Changing a nanobody against a bacterial UPF0033 domain-containing protein

Target sequence: MASDSEVDVGEMGCGELIITLMRAMKPLKTGQVLKVRALDPGAFADIPAWCKMRGYELLAVPGKGNNDRYYIKKR

Starting nanobody, numbered sequentially along the chain: QVQLQESGGGVVGPGGSLRLACAFSGRDSSRYLVAWFRQTPGEERDFVAAILGDGSGTSYGDFVEGRFTITRDNAKNTVNLQMNFLKPEDTADYYCAAIRLRYPGNPPVYWGQGTQVTVSS

Predicted starting complex, target first:
């Protein structure tokens, strides 16, 4: 899946993860996509929750064939 | 379970300041990411600011340009938005919202009822 920007947060969790995503999304324009590589198991709960609150579109999460990547579209 | 109440809105002239408050009606507000949004009729809600549960990180919408500051006092279960150098385009209903991180399943977003900010000469 194509993306306009990429951040690798490694094993960052909880607050540090969300702060890093906030900073990574800030320079993006509406419609642009951030690719996130996140290894912390808690990211599977936290990234969707943050996107839900913020109004970002979560295009993809880890699943079959993708172990650690999230794609977030800025609205 | 969790209820949010906004206050501090009002009418102010251009260049003025307002301080909004978001009060939790429960304990342990520190587990919630809190954000402020604003909305004008007929438009989508705009992101204003967010603050992590422990206050360790904040983020602001582009239009804020250093004019607003989000803070929290977890002992008082409040989150504040200090708004300085207000412009007519800041006129909107301002809402606080909260969501718990590291919550199993699909956590709900709690919304306040909104507080009106009007900037006019």
């Amino acid at each position: 899946m194509a993306s306009d920007s990429e951040v690798d947060v490694g094993e960052m969790g909880c607050g540090e993860l969300i702060i890093t995503l906030m900073r990574a999304m800030k320079p993006l324009k509406t419609g642009q996509v951030l690719k996130v590589r996140a290894l912390d198991p808690g990211a599977f709960a936290d990234i969707p929750a943050w996107c839900k609150m913020r109004g970002y579109e979560l295009l993809a999460v880890p699943g079959k064939g993708n172990n650690d990547r999230y794609y977030i579209k800025k609205r | 379970q969790v209820q949010l109440q906004e206050s501090g809105g009002g009418v102010v002239g251009p260049g003025g300041s307002l301080r909004l408050a978001c009060a939790f009606s429960g304990r342990d507000s520190s587990r919630y990411l809190v954000a402020w949004f604003r909305q004008t009729p007929g438009e989508e809600r705009d992101f204003v600011a967010a603050i992590l549960g422990d206050g360790s990180g904040t983020s602001y919408g582009d239009f804020v340009e250093g004019r607003f500051t989000i803070t929290r006092d977890n002992a008082k279960n409040t989150v504040n938005l200090q708004m300085n150098f207000l412009k007519p385009e800041d006129t909107a209903d301002y809402y606080c919202a909260a969501i718990r991180l590291r919550y199993p399943g699909n956590p709900p977003v709690y919304w306040g009822q909104g507080t009106q900010v009007t900037v006019s000469s």

All structures and binding effects described here are computed predictions, not laboratory measurements.

1. The first design combines L33->G, N106->S and V109->L. In the starting nanobody, L33 in CDR1 rests against target M22 and M53, while in CDR3, N106 hydrogen-bonds to target K52 and V109 lies against that same lysine. Predicted affinity decreases sharply, so the start remains the running best. The variant cannot be placed reliably on the target. Glycine probably leaves a gap beside the two methionines, although the other changes may contribute.

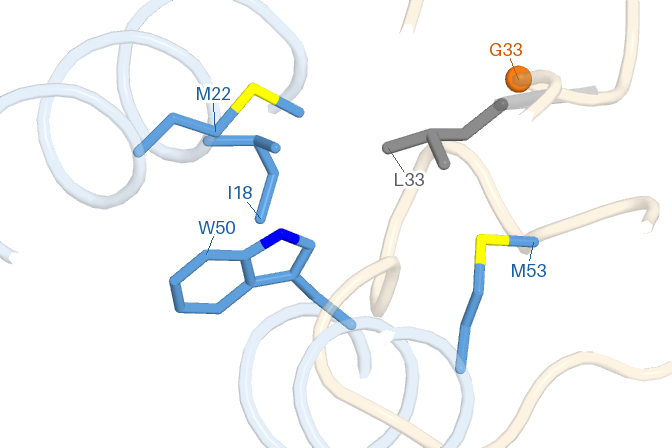
L33->G overlaid on the earlier pose near target I18, M22, W50 and M53, with the old side chain gray, the new residue orange and target residues blue. Here and below, any dashes link polar atoms that lie close in one sampled model; a bond that most other predictions lack is treated as absent in the text.

2. Next come L33->V, L52->N and L101->D. Binder L33 contacts the two target methionines, L52 in CDR2 covers target G15, I18 and I19, and L101 in CDR3 grazes target I18, D46 and A49. The result is a large decrease in predicted affinity, and the changes are dropped. No dependable binding geometry emerges. Replacing three leucines removes much nonpolar surface, and the new aspartate may also be repelled by target D46.

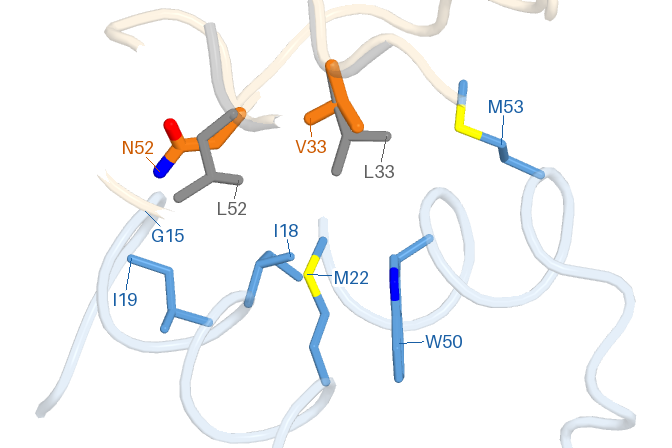
L52->N and L33->V superimposed on the earlier pose, with target G15, I18, I19, M22, W50 and M53.

3. This design pairs L52->R with I99->Y. Binder L52 sits on target G15, I18 and I19, and I99 in CDR3 meets target A49 and M53. Predicted affinity decreases steeply relative to the start, and the complex is too uncertain to read. Both replacements are larger and more polar, so either could fit poorly against these nonpolar helical surfaces.

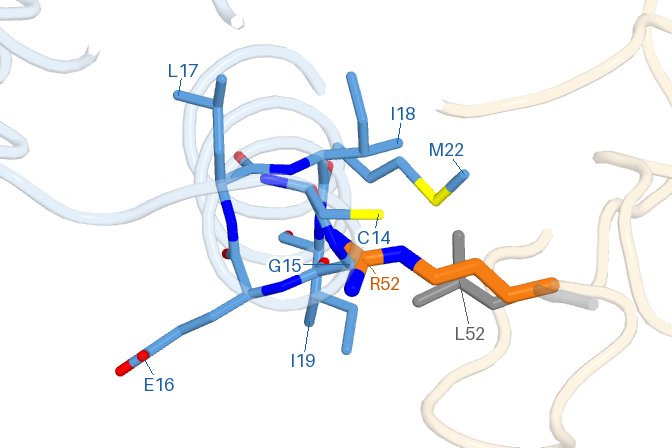
L52->R laid onto the earlier pose, near target residues including G15, I18 and I19.

4. Two CDR3 neighbours change together, R102->P and Y103->I. Binder R102 leans on target C14 and hydrogen-bonds through its backbone to target D46, while Y103 only brushes target A45. Predicted affinity decreases greatly, and neither change is kept. There is no trustworthy pose to inspect, but proline lacks a backbone NH and restricts loop shape, which could disrupt the bond to D46.

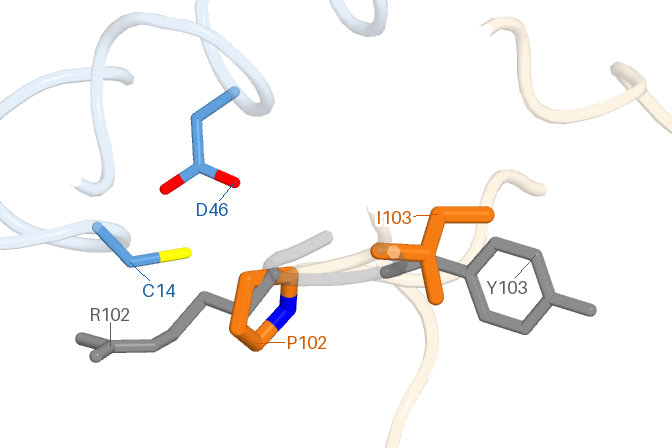
R102->P and Y103->I, shown with target C14 and D46.

5. Here the changes are L33->M and P108->V. Binder L33 lies against target M22 and M53, and P108 in CDR3 has marginal contact with target K52. Compared with the start, predicted affinity decreases substantially. The binding mode is unresolved. Methionine preserves hydrophobicity, so the cost may come from losing leucine's branched shape or from loosening the loop by removing a proline.

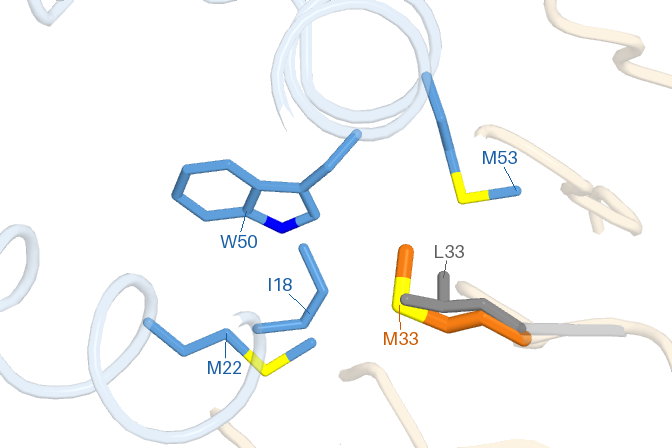
L33->M overlaid on the earlier pose beside target I18, M22, W50 and M53.

6. L101->V and R102->A shorten two CDR3 side chains. Binder L101 lightly touches target I18, D46 and A49, and R102 engages target C14 and D46. Predicted affinity shows a large decrease, leaving the start as the running best. No reliable placement is found. Alanine can still make backbone hydrogen bonds, which suggests that side-chain reach matters at one or both positions.

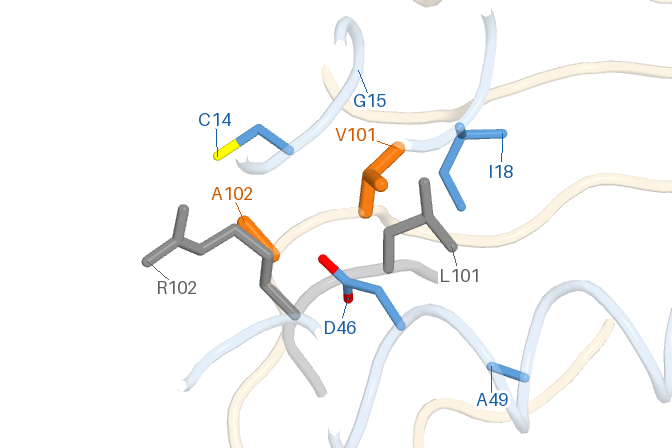
R102->A and L101->V with target C14, G15, I18, D46 and A49.

7. The next pair is L52->T and A98->I. Binder L52 covers target G15, I18 and I19, while A98 in CDR3 just reaches target M53. Predicted affinity increases, and both changes enter the running best. T52 keeps the G15 and I19 contacts, and I98 still only grazes M53. Binder D54 and S56 gain hydrogen bonds to the backbone of target G15, binder L33 trades target M53 for I18, and binder P107 loses its backbone bond to target K52. The compact threonine plausibly lets CDR2 settle closer, though its effect cannot be separated from that of I98.

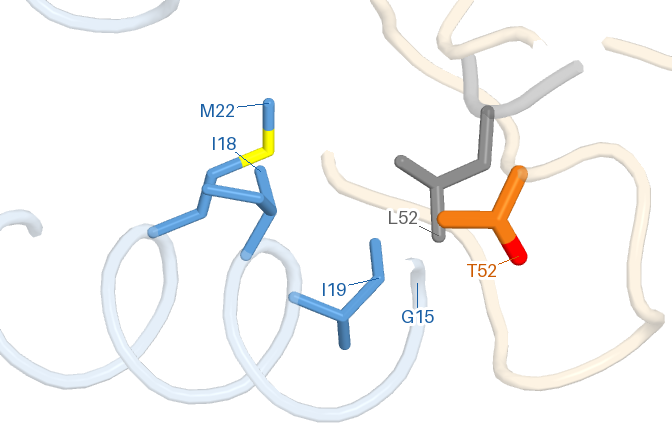
L52->T with target G15, I18, I19 and M22.

8. G57->N, I99->L and N106->F are made on that new background. Binder G57 in CDR2 skims target I19 and R23, I99 nestles against target A49, W50 and M53, and N106 hydrogen-bonds to target K52. Predicted affinity decreases, so design 7 stays. N57 contacts I19, but L99 loses A49 and F106 finds no steady partner. Binder L33 and W111 pick up target I19 and M53, respectively. Meanwhile, binder D54 and S56 lose their hydrogen bonds to the target backbone at G15 and E16, which may outweigh the added packing.

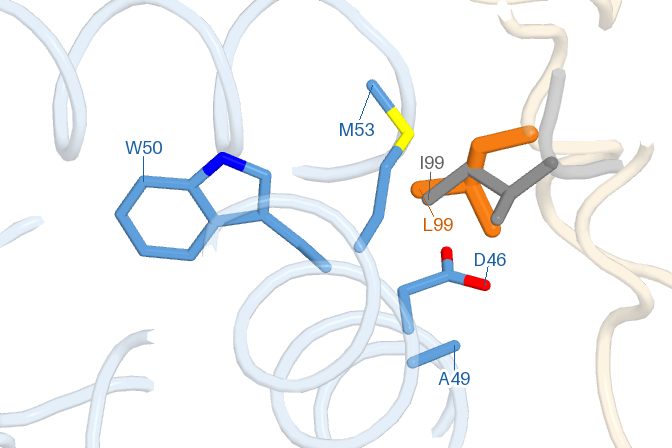
I99->L with target D46, A49, W50 and M53.

9. This design carries V34->M and T58->A. Binder V34 in CDR1 has no consistent target contact, and T58 in CDR2 makes a backbone hydrogen bond to target R23. Predicted affinity increases, making this the running best. M34 also stays out of contact, and A58 only brushes target I19 and R23. The contacts do not explain the gain; an indirect effect on loop shape is possible.

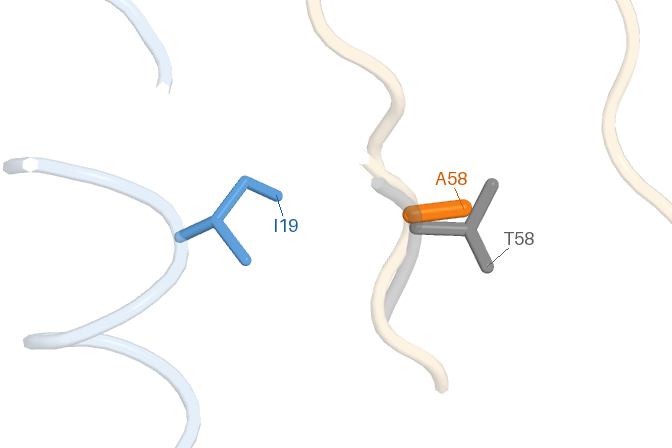
T58->A beside target I19.

10. Now A50->W, R102->H and N106->Q are combined. Binder A50 in CDR2 sits against target M22, and N106 grazes target K52. Binder R102 by now has a salt bridge to target D40 alongside its C14 and D46 contacts. Predicted affinity decreases sharply from design 9, and no convincing pose results. Histidine is shorter and mostly neutral, so it probably cannot keep the salt bridge, while tryptophan may crowd M22.

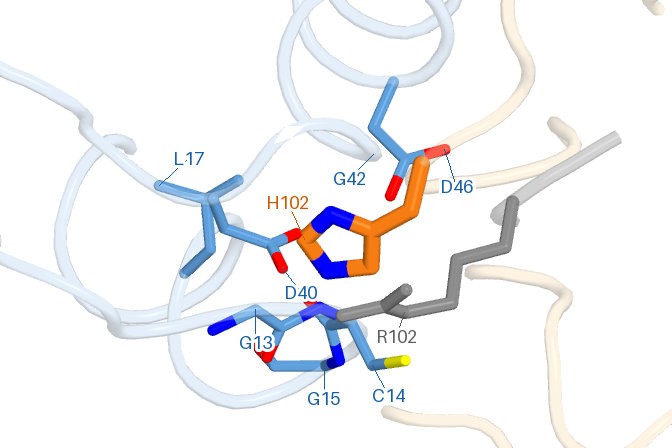
R102->H superimposed on the earlier pose, among target residues including C14, D40 and D46.

11. The changes are A35->V, S59->L and P108->L. Binder A35 in CDR1 meets target M53, S59 in CDR2 meets target M22, and P108 has no steady contact. A large decrease in predicted affinity follows, and all three are discarded. V35 retains M53, L59 reaches target M22 and R23, and L108 stays unengaged. Binder F47 gains M22 and W111 gains M53, but binder L33 loses M22, D54 its bond to target G15, and V109 its contact with target K52. Extra bulk near the methionines seems to displace existing interactions.

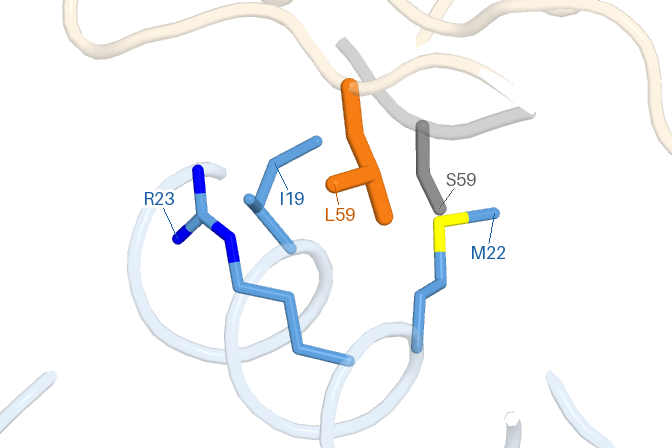
S59->L with target I19, M22 and R23.

12. A35->F, S59->K and I99->M come next. Binder A35 touches target M53, S59 touches target M22, and I99 spans target A49, W50 and M53. Predicted affinity decreases heavily against design 9. The nanobody shifts, putting F35 against target I18, M22 and M53, K59 against I19, and M99 against I18, A49 and W50. New framework contacts appear, including a salt bridge from binder E44 to target K74, but binder L33 and A50 lose target M22 and binder F47 loses target R54. The phenyl ring may be wedging the interface out of position.

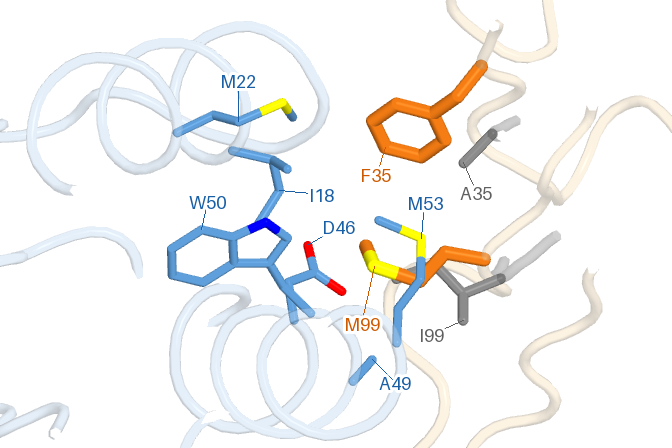
I99->M and A35->F with target I18, M22, D46, A49, W50 and M53.

13. This design brings together L33->D, G57->Y and L101->V. Binder L33 rests on target I18 and M22, G57 is just in reach of target I19, and L101 lies against target C14 and D46. Predicted affinity decreases by a wide margin, so the running best is unchanged. The pose is uncertain. Burying a carboxylate in a nonpolar patch is a likely penalty, though the other two changes could add to it.

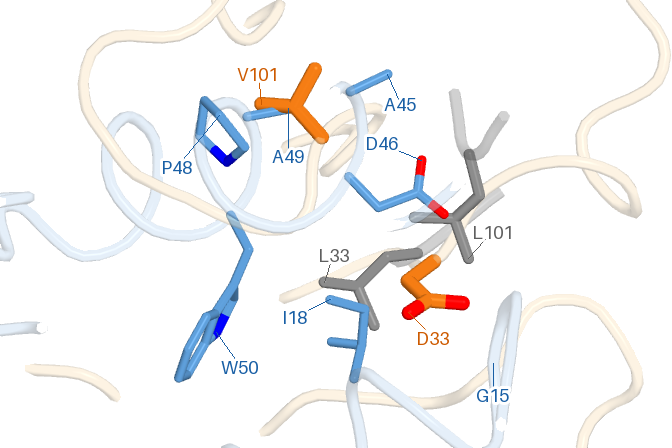
L33->D and L101->V laid onto the earlier pose, near target residues including I18, D46 and W50.

14. I99->V and N106->D both fall in CDR3. Binder I99 contacts target A49, W50 and M53, while N106 only skims target K52. Predicted affinity decreases strongly, and design 9 is retained. Without a dependable pose, contacts cannot say why. Trimming one carbon and adding a charge may alter how this particular loop sequence sits.

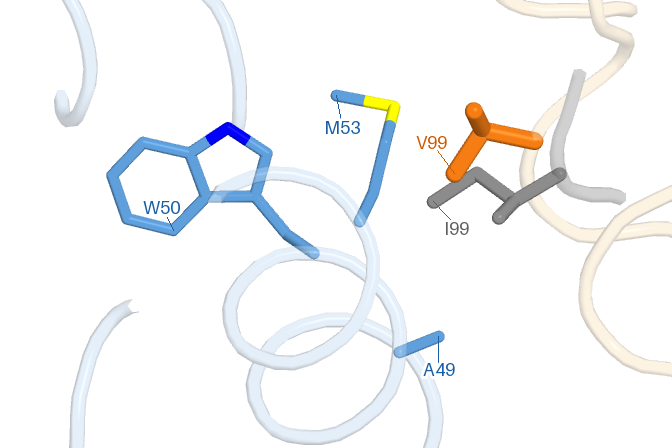
I99->V with target A49, W50 and M53.

15. Here L33->I accompanies Y103->W. Binder L33 lies against target I18 and M22, and Y103 lightly touches target A45 and D46. There is a large decrease in predicted affinity, and neither change is carried forward. I33 keeps I18 but loses M22, W103 only grazes A45, and binder A35 loses target M53. Moving the branch point nearer the backbone may spoil the fit at position 33, although the tryptophan could share responsibility.

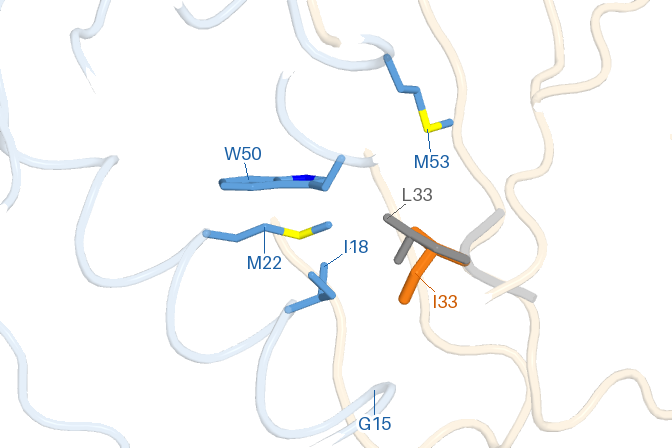
L33->I with target G15, I18, M22, W50 and M53.

16. This design combines I99->V, P104->S and N106->D. Binder I99 spans target A49, W50 and M53, P104 in CDR3 has no steady contact, and N106 grazes target K52. Predicted affinity increases over design 9, and all three changes are kept. V99 holds A49 and M53, S104 brushes target A45, and D106 has no lasting partner. Binder L33 regains target M53, and binder P108 now meets target A49. Only P104->S separates this from design 14, so it accounts for the reversal in this background, perhaps by freeing CDR3 to reseat itself.

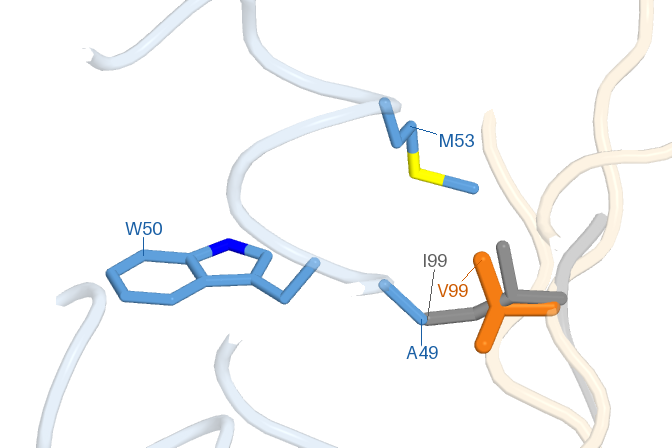
I99->V shown beside target A49, W50 and M53.

Design 16 is the overall best, with predicted affinity far above the start and a confidently modelled interface. It carries V34->M, L52->T, T58->A, A98->I, I99->V, P104->S and N106->D.

Final sequence: QVQLQESGGGVVGPGGSLRLACAFSGRDSSRYLMAWFRQTPGEERDFVAAITGDGSGASYGDFVEGRFTITRDNAKNTVNLQMNFLKPEDTADYYCAIVRLRYSGDPPVYWGQGTQVTVSS

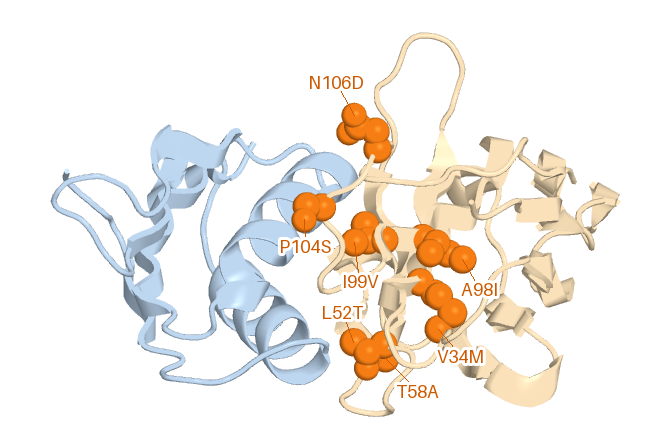
The whole final complex, with the target pale blue, the binder pale orange and side chains that differ from the start as orange spheres.

For this target, the predictions favor a closely fitted nonpolar surface over its I18, M22, A49 and M53. On the binder, that means leucine at 33, small residues at 35 and 50, and valine or isoleucine at 99, depending on the surrounding loop. Binder F37 and F47 extend the surface to target R54, while P108 and V109 cover target A49, K52 and M53.

Around that core, they favor a compact threonine at binder position 52, with D54 and S56 hydrogen-bonding to the target backbone around G15 and E16. Binder L101 and R102 engage target C14 and D46, and salt bridges join binder R102 to target D40 and binder D62 to target K26. Serine is preferred to proline at binder position 104, at least alongside V99 and D106.

The predictions argue against replacing binder L33 or R102, shortening L101, or adding bulk at 35, 50, 59 or 99. Those changes always come with others, so each warning is an inference from combined effects.